Client: A lysine near the end of a helix stands out at this site, with two antibody loops meeting around it. The target is an ABM domain-containing protein from Alphaproteobacteria.

Target sequence: MATDDVEFVAILTLRYMEPHLMGLAHDWVEQNAPAEIPGATRMRSFHIAPDRGMSIIWFESQEALDAQLPMIKEFQNMLAEKFQGRAETQKGVTSPNLQFGD

Starting antibody Fv: VH: EVQLVESGGGLVQPGGSLRLSCAASGFSVRFFDIHWVRQAPGKGLEWVASIDPYKGKIYYADSVKGRFTISADTSKNTAYLQMNSLRAEDTAVYYCARFIYSAGLPLGFAYWGQGTLVTVSS VL: DIQMTQSPSSLSASVGDRVTITCRASQSISSSLAWYQQKPGKAPKLLIYSASTLQSGVPSRFSGSRSGTDFTLTISSLQPEDFATYYCQQTYSYPLTFGQGTKVEIK

How should I read the results?

Consultant: All structures and binding effects here come from prediction, not laboratory measurement. Numbering is sequential along each chain. The starting contacts come from VH, with none listed for VL, and the starting design is the current lead.

Client: The first trial combines VH Ser102Leu and Leu105Lys in CDR-H3. Ser102 hydrogen-bonds to target Gln84, while Leu105 has no lasting contact. What happens?

Consultant: The pair is predicted to improve binding and becomes the current lead. Leu102 rests against Gln84, and Lys105 makes no stable contact. Added packing may outweigh the lost hydrogen bond, but the two changes are not separated.

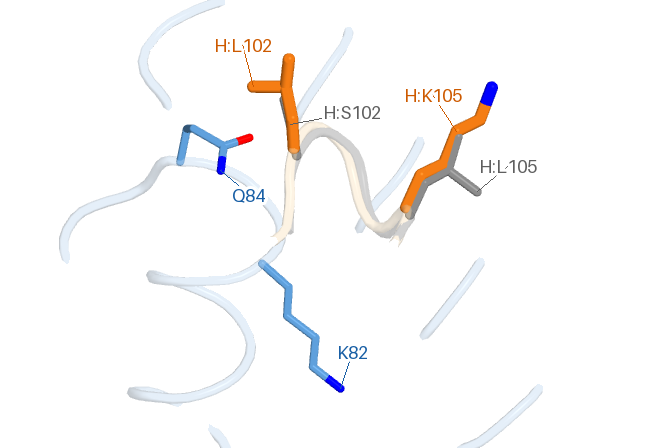
VH Ser102Leu and Leu105Lys with target Lys82 and Gln84, showing old side chains in gray, new ones in orange and target residues in blue. Throughout, dashed lines are the polar contacts of just the one model drawn; the description keeps to bonds found in a majority of the models.

Client: What about VH Arg30Val in CDR-H1 with Tyr54Phe in CDR-H2? Arg30 touches target Met71 and forms a salt bridge with Glu74. Tyr54 contacts target Trp28 and Asn32, hydrogen-bonding to the latter's backbone.

Consultant: Predicted binding is about the same, so the current lead stays. Val30 only grazes Met71, while Phe54 keeps Trp28 and Asn32 and adds Pro34. The lost polar contacts may be dispensable, or offset by packing.

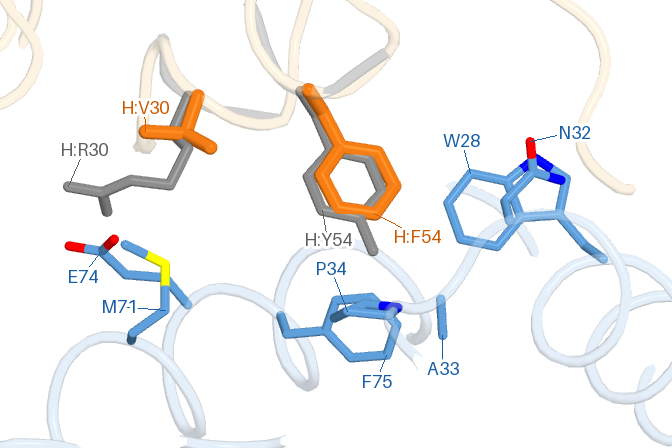
VH Arg30Val and Tyr54Phe near target Trp28, Asn32, Pro34, Met71 and Glu74.

Client: And VH Arg30Phe alone, replacing that contact with target Met71 and bridge to Glu74?

Consultant: The calculation is essentially indifferent, and Arg30 stays. Phe30 still lies against Met71, which suggests that nonpolar contact can serve here without the salt bridge.

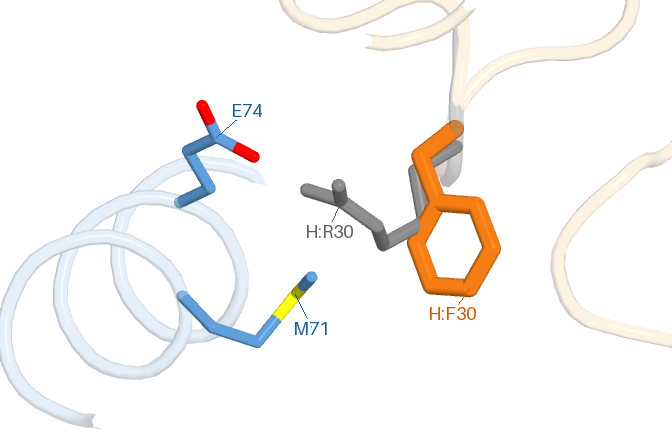
VH Arg30Phe beside target Met71 and Glu74.

Client: Next are VH Phe32Trp and Tyr54Val. Phe32, in CDR-H1, sits against target Met78, Glu81 and Lys82. Tyr54 contacts target Trp28 and Asn32.

Consultant: This design is predicted to bind more tightly, and both changes enter the current lead. Trp32 and Val54 keep those neighbors, though the hydrogen bonds from position 54 to Asn32 and from VH Phe31's backbone to Lys82 disappear. The larger indole may cover the helix better, but neither change can be credited alone.

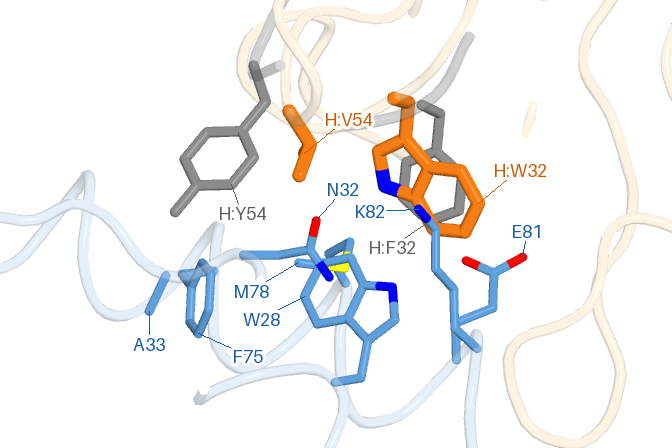
VH Phe32Trp and Tyr54Val with target Trp28, Asn32, Met78, Glu81 and Lys82.

Client: How do VH Phe31Lys and Tyr101Glu fare? Phe31 nestles among target Met71, Glu74, Phe75 and Met78. Tyr101 lies against target Lys82, and its backbone hydrogen-bonds to Gln84.

Consultant: They are strongly disfavored by the calculation and dropped. The antibody cannot be placed reliably, so new contacts are unknown. Replacing aromatic rings with charges probably sacrifices important packing.

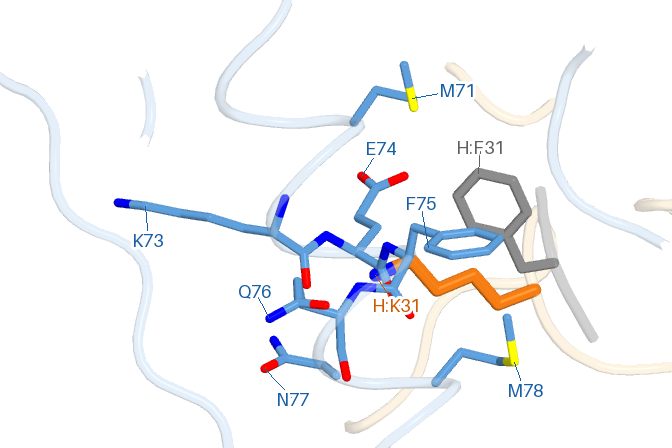
VH Phe31Lys, laid onto the earlier design's pose, near target Met71, Glu74, Phe75 and Met78.

Client: Suppose VH Phe31Ile alone faces that patch of target Met71, Glu74, Phe75 and Met78.

Consultant: It is predicted to bind much more weakly, so Phe31 stays. Ile31 touches Glu74 and Met78 but loses Met71 and Phe75. VH Val54 picks up Phe75, and VH Lys55 swaps its hydrogen bond to Asn32 for packing. Being hydrophobic seems insufficient without the ring's reach and flat shape.

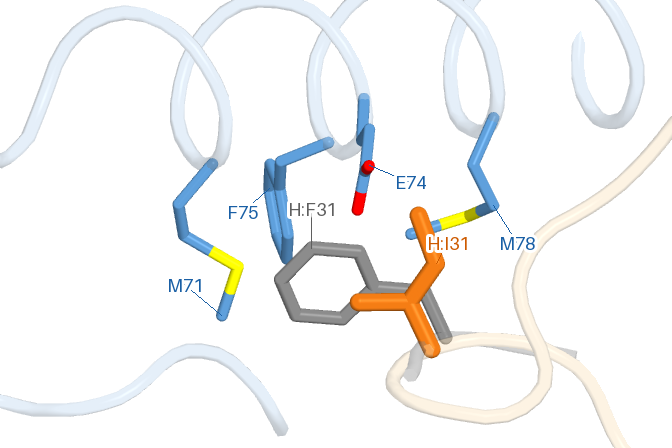
VH Phe31Ile with target Met71, Glu74, Phe75 and Met78.

Client: VH Gly104 in CDR-H3 makes a backbone-to-backbone hydrogen bond with target Lys82. What does Gly104Ile do?

Consultant: It is predicted to impair binding severely and is discarded. Ile104 meets target Trp28 and VH Ala103 meets Phe83, but the bond to Lys82 goes, as do those from Ala103 to Gln84 and VH Lys55 to Asn32. A side chain here probably disturbs the loop's close approach.

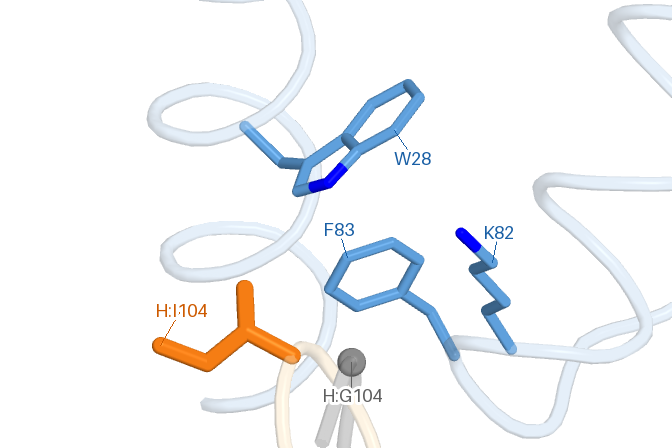
VH Gly104Ile near target Trp28, Lys82 and Phe83.

Client: Consider VH Ser28Ile with Arg98Pro. Ser28, in CDR-H1, touches and hydrogen-bonds to target Glu74. Arg98, at the base of CDR-H3, forms a salt bridge with target Glu81.

Consultant: The calculation heavily disfavors the pair, and neither is kept. No trustworthy binding arrangement emerges. Both polar partners are removed and proline may distort the loop, but their shares of the loss are unknown.

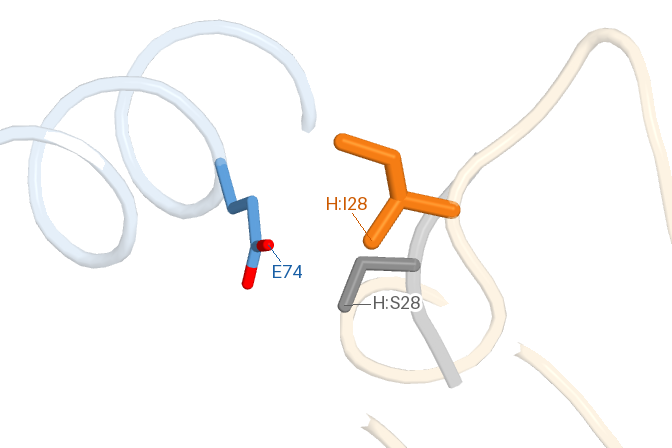
VH Ser28Ile, laid onto the earlier design's pose, beside target Glu74.

Client: VH Leu102 rests on target Gln84. What about Leu102Phe?

Consultant: That is favored by the calculation and joins the current lead. Phe102 keeps Gln84 and also reaches target Met17. Methionine packs well against aromatic rings, so this extra contact plausibly explains the gain.

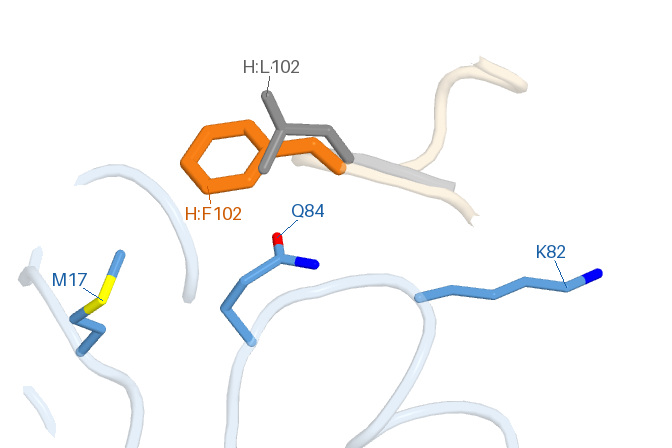
VH Leu102Phe with target Met17, Lys82 and Gln84.

Client: Now take VH Val54Asp with Phe102Leu. Val54 touches target Trp28 and Asn32, and Phe102 spans target Met17 and Gln84.

Consultant: Much weaker binding is predicted, so the current lead holds. Asp54 loses Trp28 and just brushes Asn32, while Leu102 loses Met17. VH Phe31 regains its backbone bond to Lys82, and VH Lys55 packs against Asn32. Reversing the previous gain should cost something, and a carboxylate probably suits the tryptophan surface poorly too.

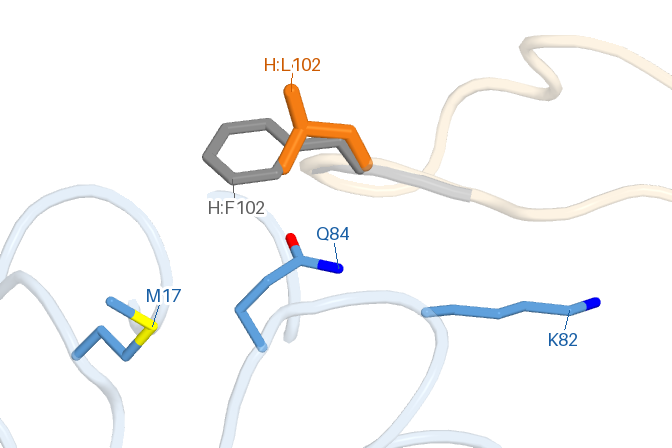
VH Phe102Leu near target Met17, Lys82 and Gln84.

Client: VH Tyr111 in CDR-H3 only skims target Glu81. Does Tyr111Phe matter?

Consultant: Predicted binding hardly moves, and Tyr111 stays. Phe111 has no persistent target contact, so the hydroxyl appears to contribute little.

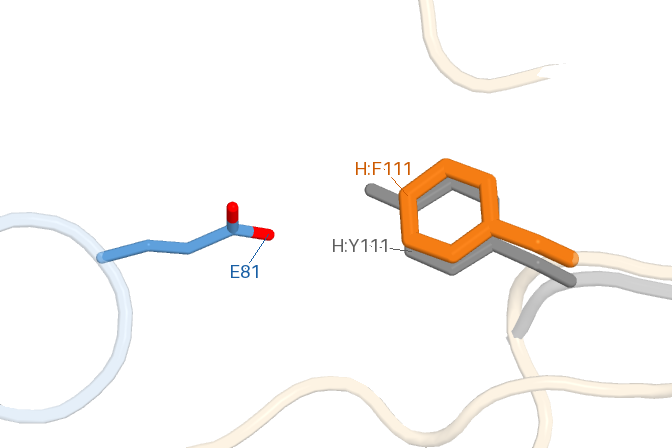
VH Tyr111Phe near target Glu81.

Client: What of VH Tyr101Leu with Phe102Tyr? Tyr101 contacts target Lys82 and bonds through its backbone to Gln84, while Phe102 touches Met17 and Gln84.

Consultant: Together they are predicted to impair binding greatly and are set aside. Leu101 keeps the same partners, and Tyr102 trades Met17 for target Leu21. VH Arg30 loses Met71, while VH Phe31 regains its backbone bond to Lys82. Leucine may cover the lysine less well, or the hydroxyl may displace ring 102, but the contacts do not settle it.

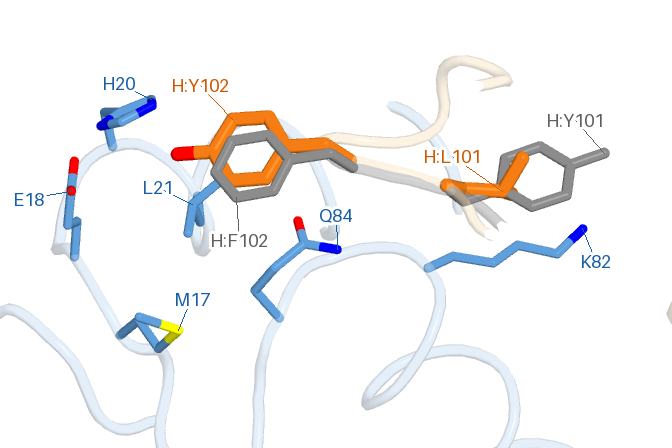
VH Tyr101Leu and Phe102Tyr with target Met17, Leu21, Lys82 and Gln84.

Client: And VH Ser28Arg with Gly104Asn? Ser28 hydrogen-bonds to target Glu74, and Gly104 to the backbone of target Lys82.

Consultant: This variant is predicted to bind far more weakly and is not retained. Arg28 touches Glu74 without the hydrogen bond, while Asn104 keeps its backbone bond and meets target Phe83. The antibody shifts, with VH Arg30 losing Met71 and Glu74 and VH Val54 losing Asn32. Crowding at 104 could be responsible, though Arg28 may contribute.

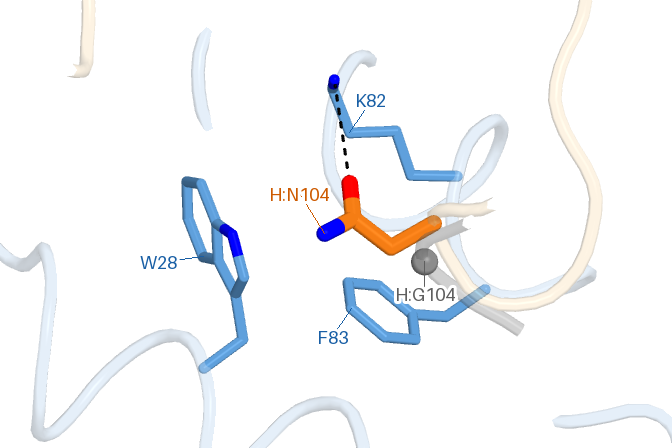
VH Gly104Asn near target Trp28, Lys82 and Phe83.

Client: Another trial pairs VH Trp32Asp with Tyr111Arg. Trp32 covers target Met78, Glu81 and Lys82, and Tyr111 lightly touches Glu81.

Consultant: The calculation strongly disfavors them, leaving the current lead intact. Asp32 puts a negative charge near Glu81, and Arg111 finds no stable partner, although VH Tyr101 gains a hydrogen bond to Lys82. Lost packing and repulsion are likely causes, but Arg111 is not tested separately.

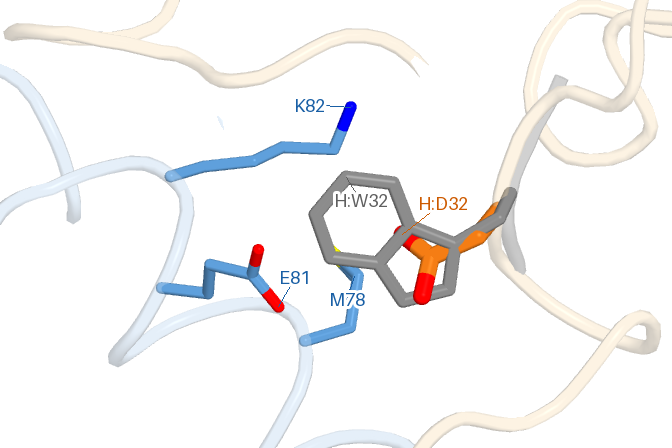
VH Trp32Asp with target Met78, Glu81 and Lys82.

Client: What if VH Gly104Lys alone alters the residue bonded to target Lys82's backbone?

Consultant: It is predicted to impair binding sharply and is dropped. Its placement is too uncertain to describe contacts. A long, charged side chain probably cannot fit this close approach.

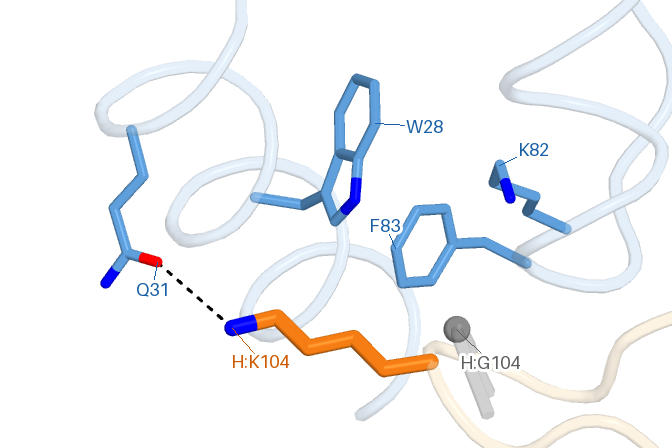
VH Gly104Lys near target Trp28, Gln31, Lys82 and Phe83.

Client: How about the smaller VH Gly104Ser, at that same backbone bond to target Lys82?

Consultant: It too is predicted to bind much more weakly, so glycine stays. Ser104 keeps the bond and touches target Phe83, but VH Phe102 loses Met17. Preserving the bond is apparently insufficient. The loop may need glycine's tiny size or its backbone freedom.

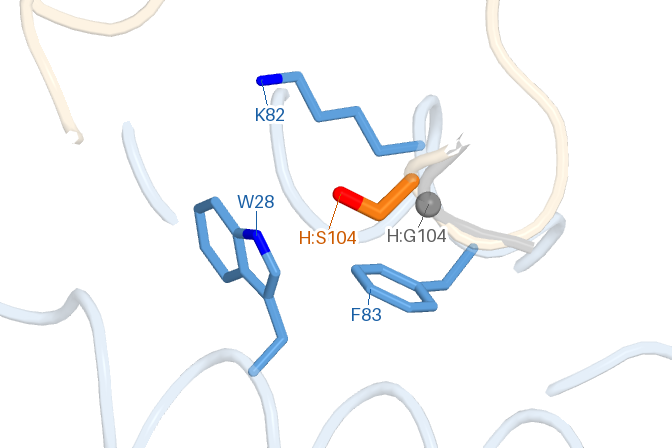
VH Gly104Ser near target Trp28, Lys82 and Phe83.

Client: VH Gly104Ile comes up again, now with Phe102 present. Glycine still bonds to target Lys82. What follows?

Consultant: It is heavily disfavored by the calculation and discarded. Ile104 touches target Trp28 and loses the Lys82 bond. VH Phe102 moves from Met17 to Leu21, and VH Ala103 gains Phe83 but loses its bond to Gln84. The new packing seemingly cannot repay the disturbed loop.

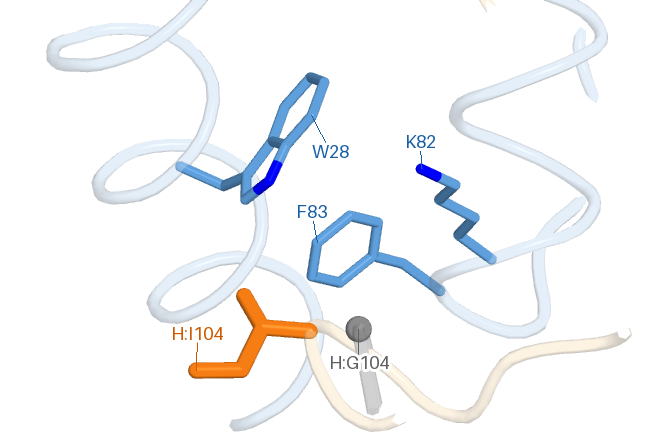
VH Gly104Ile, in the design carrying Phe102, near target Trp28, Lys82 and Phe83.

Client: Which design is best overall?

Consultant: The one carrying VH Phe32Trp, Tyr54Val, Ser102Phe and Leu105Lys, with VL unchanged. It is predicted to bind far more tightly than the start, and its interface is modelled with confidence.

Final sequences: VH: EVQLVESGGGLVQPGGSLRLSCAASGFSVRFWDIHWVRQAPGKGLEWVASIDPVKGKIYYADSVKGRFTISADTSKNTAYLQMNSLRAEDTAVYYCARFIYFAGKPLGFAYWGQGTLVTVSS VL: DIQMTQSPSSLSASVGDRVTITCRASQSISSSLAWYQQKPGKAPKLLIYSASTLQSGVPSRFSGSRSGTDFTLTISSLQPEDFATYYCQQTYSYPLTFGQGTKVEIK

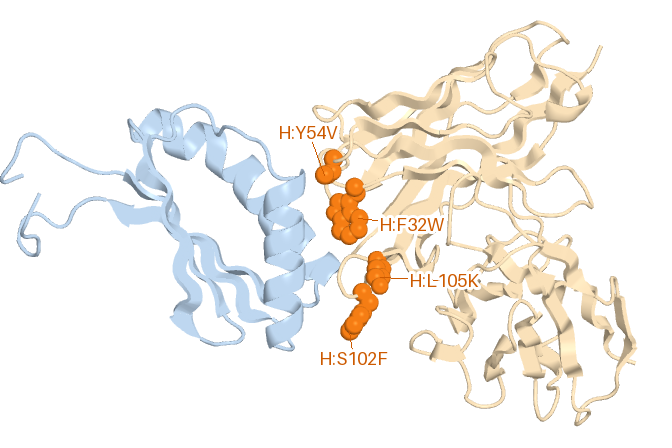
The final complex, with the target pale blue, the binder pale orange and side chains differing from the start as orange spheres.

Client: So what does this target want from a binder?

Consultant: The predictions favor aromatic packing around a close backbone fit. That means VH Phe31 against target Met71, Phe75 and Met78, VH Trp32 over Met78, Glu81 and Lys82, and VH Phe102 reaching Met17 and Gln84. They favor glycine at VH 104, where it and Ala103 bond to Lys82's backbone, and an uncharged, hydrophobic residue at VH 54 beside target Trp28.

VH Tyr101, Ser28 and Arg98 are worth keeping for their contacts with target Lys82, Glu74 and Glu81, respectively, though each is changed only in pairs. VH 30 tolerates phenylalanine, as does 111. The predictions argue against a side chain at VH 104, against losing the ring at 31 and, less certainly, against acidic residues at 32, 54 or 101.